Minibinder mutations against a STAS-like domain-containing protein from Campylobacterales

Target sequence: MKPIIEYDFAKKFNPYPGPRDESIGPHSGEKFKDEVLKKFFEEGQPILLNIDNTKVSFGPSFLSESFGLFAKEITLEKFNELVKVKEDTPKGKKFKKKMMEYIQYELNNDQ

Starting binder sequence: SRFSRLDLTKLRGNLIEMIDGGAFDDADVEDEEDEDIDELLSIVMEGIDDRILAKYAKALKAYLRNEVKEALQ

All structures and all effects of sequence changes described here are computed predictions, not measurements.

Design 1. Once N66I is introduced, the binder is predicted to bind more weakly than the starting sequence, which serves as the reference. N66, in binder helix 3, rests against target Y16; with isoleucine, the binder has no reliable pose. A branched, nonpolar side chain may fit poorly here. The reference stands.

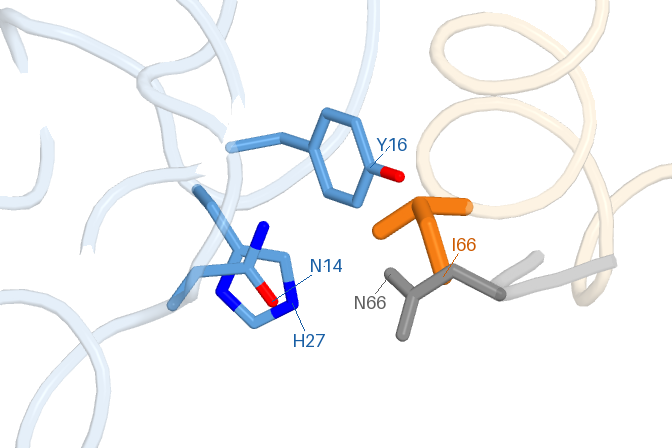
N66I near target N14, Y16 and H27, with the old side chain gray, the new one orange and target residues blue. Each close-up shows one of several predicted models, with close polar atoms joined by dashes; the description keeps to bonds found in a majority of the models.

Design 2. The binder bearing N14H, G21S and E46G is predicted to engage the target far more tightly than the reference does. The pose shifts. In helix 1, binder N14 lay against target P19, I24 and G25, whereas histidine keeps only P19. Binder S21 settles on target P60, which glycine only grazed. Loop position 46 has no lasting contact either way. Binder E17 leaves target I24 to meet P60 and hydrogen-bond to the S61 backbone, and binder A23 adds packing on target S57. This comparison cannot divide the credit, and all three mutations enter the new reference.

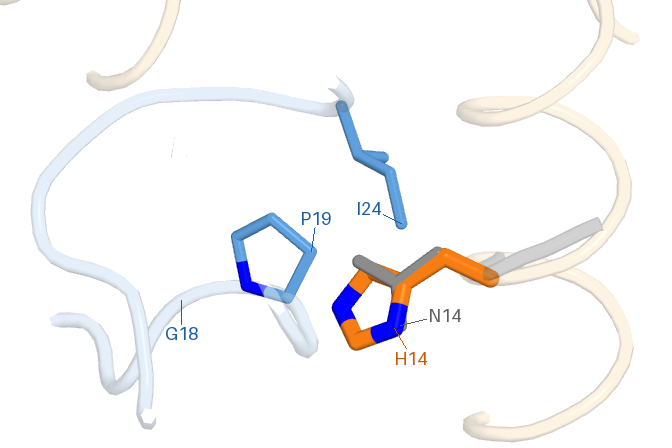
N14H near target G18, P19 and I24, with the old binder laid onto the new pose.

Design 3. Predicted binding after E17Y: sharply reduced. Tyrosine at this helix 1 position still touches target P60 and S61 and bonds to the S61 backbone, but lacks glutamate's additional hydrogen bond to that serine. The salt bridge from binder D28 to target K55 also disappears. Packing apparently cannot replace the carboxylate, and the mutation is dropped.

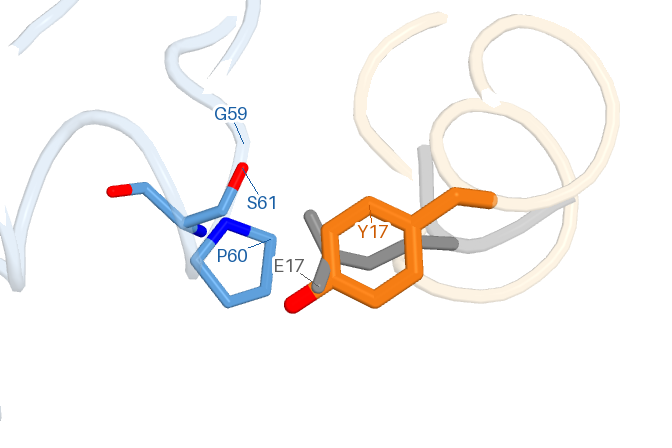
E17Y beside target G59, P60 and S61.

Design 4. Due to E17Q, the modelled interaction is severely undermined. Glutamine is nearly the same shape as glutamate, yet it makes neither hydrogen bond to target S61 and only brushes that residue and P60. Together with the tyrosine result, this suggests that the site needs a charged hydrogen-bond acceptor. E17 stays.

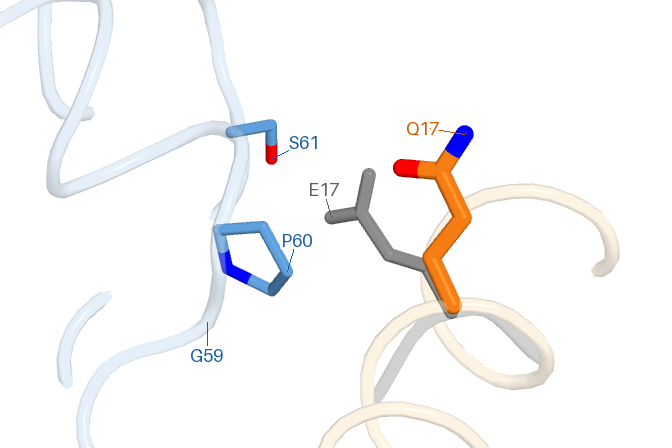
E17Q beside target G59, P60 and S61.

Design 5. Entry type: variant. Change: A62I. Predicted verdict: destabilizing for binding. Both side chains, in helix 3, lie against target Y16. Binder Y63 gains contacts with target V56 and the P17 backbone, but binder V29 loses target Y16, and binder E70 loses target P26 and H27. The extra bulk may displace neighboring contacts, and alanine is retained.

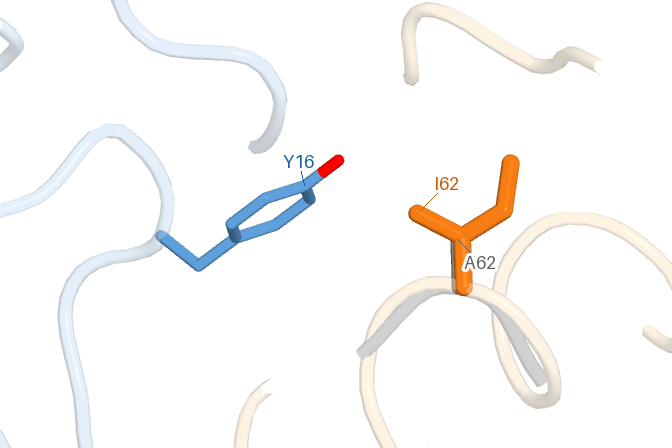
A62I beside target Y16.

Design 6. Once D28H is introduced, the binder becomes a much weaker one in the prediction. In the reference, this loop aspartate holds target K55 through a backbone-to-backbone hydrogen bond and a salt bridge. Histidine removes the negative charge that complements the lysine, and no dependable pose emerges. The reference is unchanged.

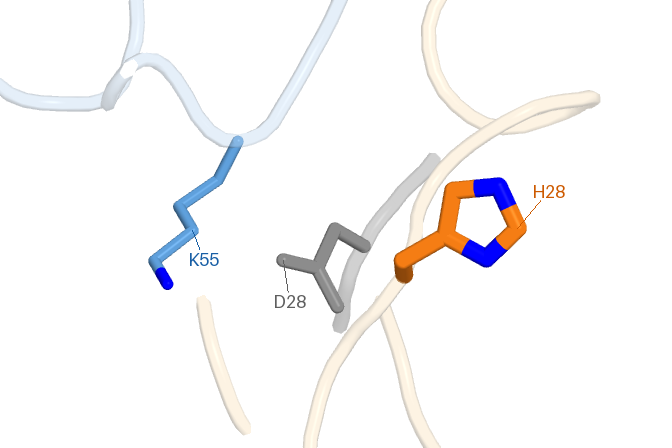
D28H beside target K55.

Design 7. The binder bearing A23F, Y63M and N66Q is expected to engage the target far less tightly than the reference does. Binder loop residue A23 pairs its backbone with target S57 and packs against it. In helix 3, Y63 and N66 both touch target Y16, and N66 hydrogen-bonds to target N14. The variant cannot be placed with confidence. Crowding at position 23 or disruption around target Y16 could be responsible, but the effects are not separable. None of the three is kept.

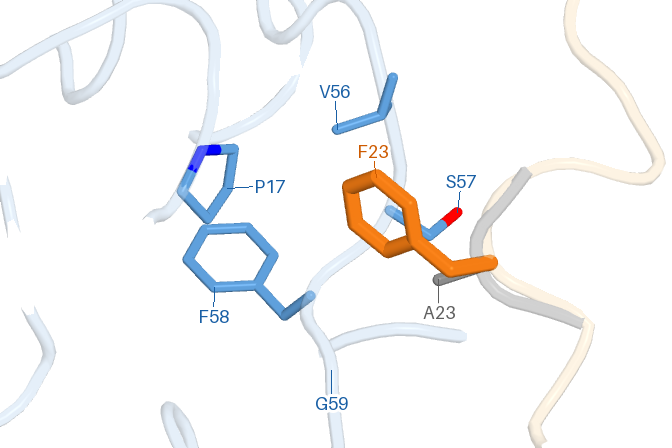
A23F near target P17, V56, S57, F58 and G59, with the variant laid onto the earlier design's pose.

Design 8. Predicted binding after E35D: greatly reduced. Neither residue at this helix 2 position makes a steady target contact, and the only loss is binder E70's packing on target P26. The contacts do not explain so large an effect, although aspartate's lower helix propensity might contribute. E35 remains.

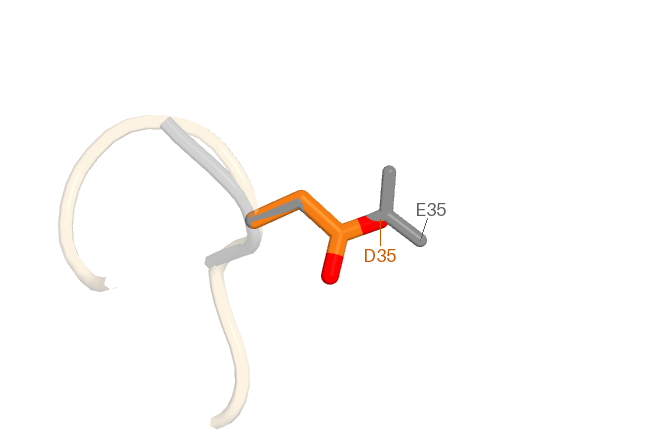
E35D, with the old binder laid onto the new pose and no target residue close enough to draw.

Design 9. Due to H14N, the predicted interaction is strongly undermined. Restoring the original asparagine shifts the pose, and the residue again spans target P19, I24 and G25. Binder K10 regains target S23 and the E22 backbone, but binder E17 loses target P60 and both hydrogen bonds to S61. Since S21 and G46 are still present, this isolates a contribution from histidine, which probably favors the pose that lets E17 reach S61. H14 is kept.

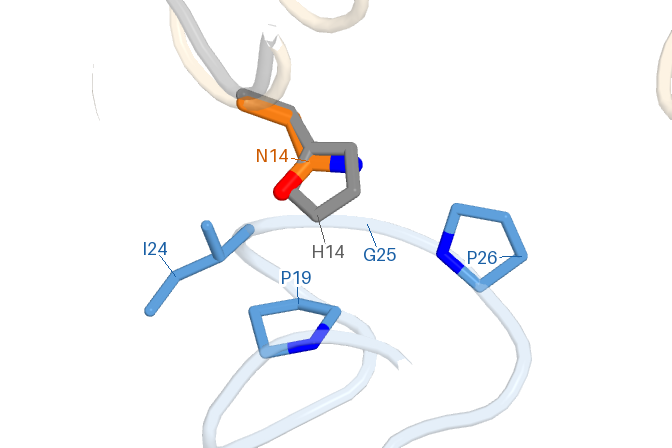
H14N near target P19, I24, G25 and P26, with the old binder laid onto the new pose.

Design 10. Entry type: variant. Change: D28A. Predicted verdict: strongly destabilizing for binding. Alanine could in principle keep the backbone bond to target K55, though not the salt bridge, yet the binder has no trustworthy pose. With a small replacement faring as poorly as histidine, loss of the carboxylate is a likelier cause than crowding. D28 stays.

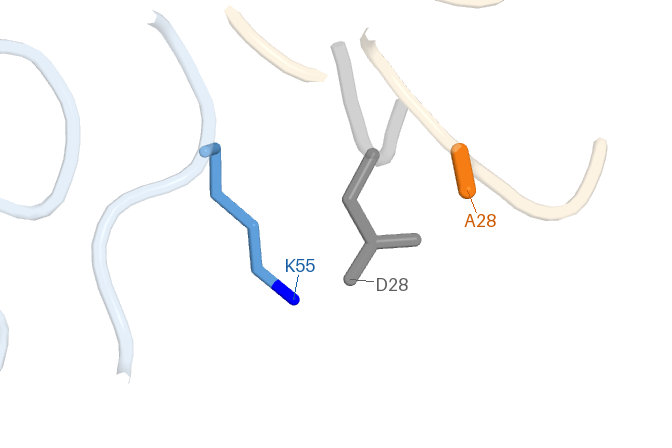
D28A beside target K55.

Design 11. Once E70Y is introduced, the binder is predicted to bind more tightly. Near the end of helix 3, tyrosine touches the same target residues as glutamate did, P26 and H27. An aromatic face plausibly packs better against proline and histidine rings than a flexible, charged side chain does. This design becomes the reference.

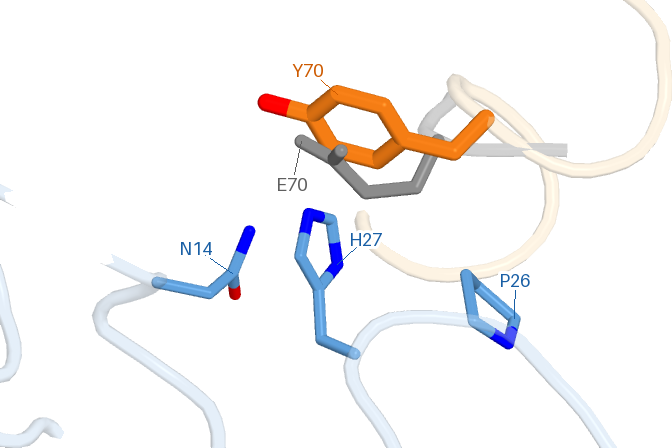
E70Y near target N14, P26 and H27.

Design 12. The binder bearing E17Y, now alongside Y70, is predicted to engage the target much less tightly than the reference does. Tyrosine touches target P60 and S61 and keeps the bond to the S61 backbone, but again forfeits the additional hydrogen bond. Binder K10 switches its bond to the backbone of target S23 and loses I24. The preference for glutamate persists in this background, so E17 is retained.

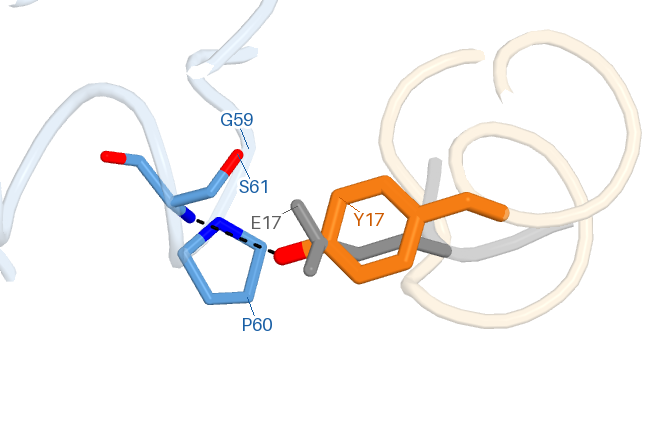
E17Y beside target G59, P60 and S61.

Design 13. Computed binding after K10V: sharply reduced. This helix 1 lysine hydrogen-bonds to target S23 and lies along I24. Valine preserves the nonpolar contact but has neither the reach nor the donor group for the bond, which likely accounts for the decline. K10 remains.

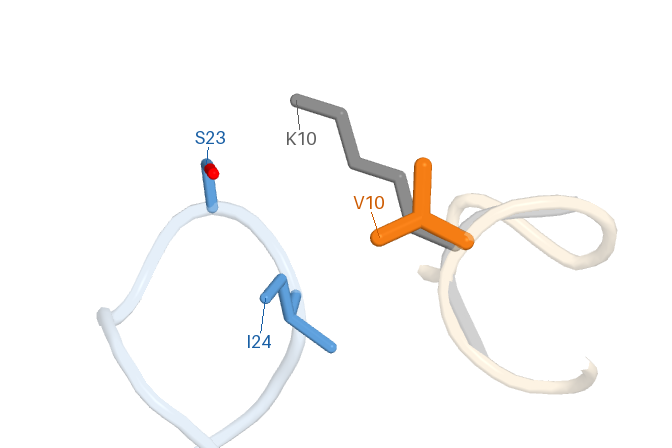
K10V beside target S23 and I24.

Design 14. Due to D26F, the modelled interaction is heavily undermined. The binder's loop aspartate forms a salt bridge with target K94, whereas phenylalanine leans on target V56 instead. The new hydrophobic contact seems a poor exchange for an acid near this lysine-rich surface. The mutation is discarded.

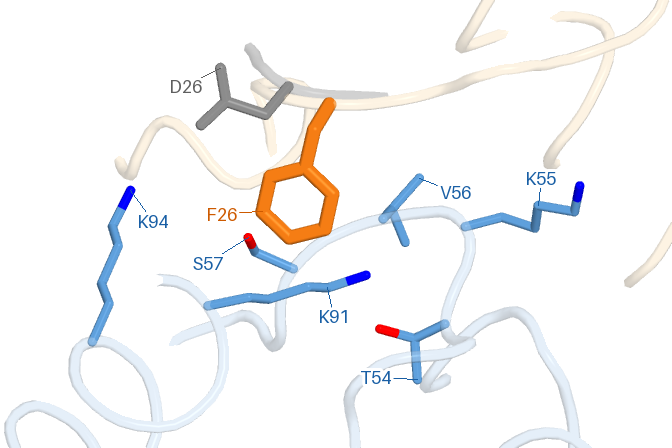
D26F near target T54, K55, V56, S57, K91 and K94.

Design 15. Entry type: variant. Change: E67Y. Predicted verdict: stabilizing for binding. Glutamate at this helix 3 position touches only target P26. Tyrosine covers G25 and P26 and hydrogen-bonds to the target's I24 backbone, so both its ring and its hydroxyl appear useful. Binder Y63 also gains target V56 and a hydrogen bond to the P17 backbone, while binder A71 reaches target P26. The mutation joins the reference.

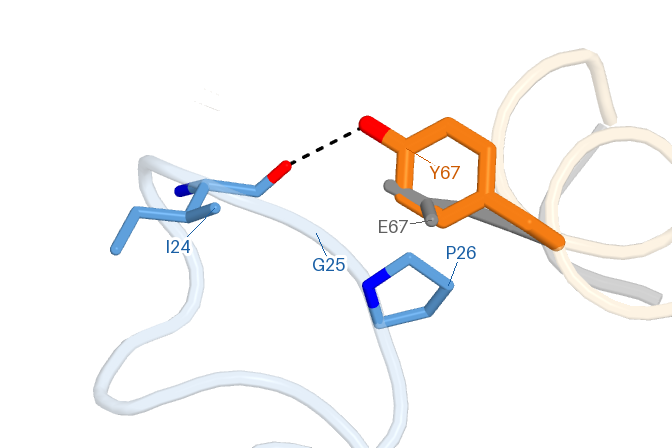
E67Y beside target I24, G25 and P26.

Design 16. Once S21M, Y63F and N66H are introduced, predicted binding becomes far weaker. Binder M21 touches target P60, as serine did. F63 keeps target Y16 but loses V56 and, lacking a hydroxyl, the bond to the P17 backbone. H66 preserves asparagine's contacts and adds packing on target N14. Elsewhere, binder M18 gains target V56 and binder D28 regains its salt bridge to target K55, while binder A62 and A71 lose target Y16 and P26, respectively. The missing hydroxyl is a plausible cause, but no variant tests it alone. All three are set aside.

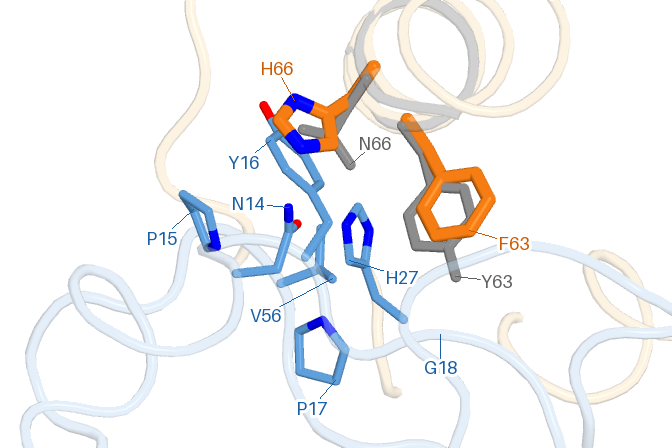
Y63F and N66H near target N14, P15, Y16, P17, G18, H27 and V56.

Design 15 is the best overall, carrying N14H, G21S, E46G, E67Y and E70Y. It has a confidently modelled interface and is predicted to bind far better than the starting binder.

Final binder sequence: SRFSRLDLTKLRGHLIEMIDSGAFDDADVEDEEDEDIDELLSIVMGGIDDRILAKYAKALKAYLRNYVKYALQ

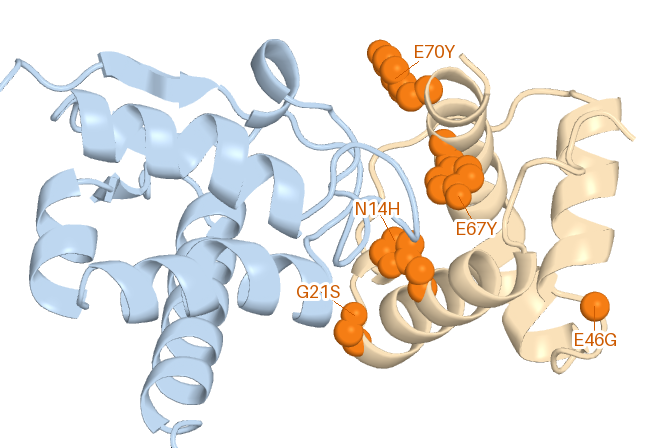
The whole final complex, with the target pale blue, the binder pale orange and the side chains that differ from the start as orange spheres.

Against this target, the predictions favor specific polar partners on binder helix 1: glutamate at 17 to hydrogen-bond with target S61, histidine at 14 against target P19, and lysine at 10 to reach target S23. In the binder loop, A23 and D28 pair backbones with target S57 and K55, and F24 packs on target V56. Aspartates are preferred at 26 and 28, near target K94 and K55, although their salt bridges do not appear in every model.

On binder helix 3, the predictions favor tyrosines at 67 and 70 over the target's I24 to H27 loop. Around target Y16, they favor small alanine at binder position 62 and asparagine at 66, with tyrosine at 63 supported less directly. They argue against removing the charges at binder positions 10, 17, 26 and 28, placing isoleucine at 62 or 66, and returning 14 to asparagine. Even a conservative change away from the interface, such as E35D, can carry a large predicted cost.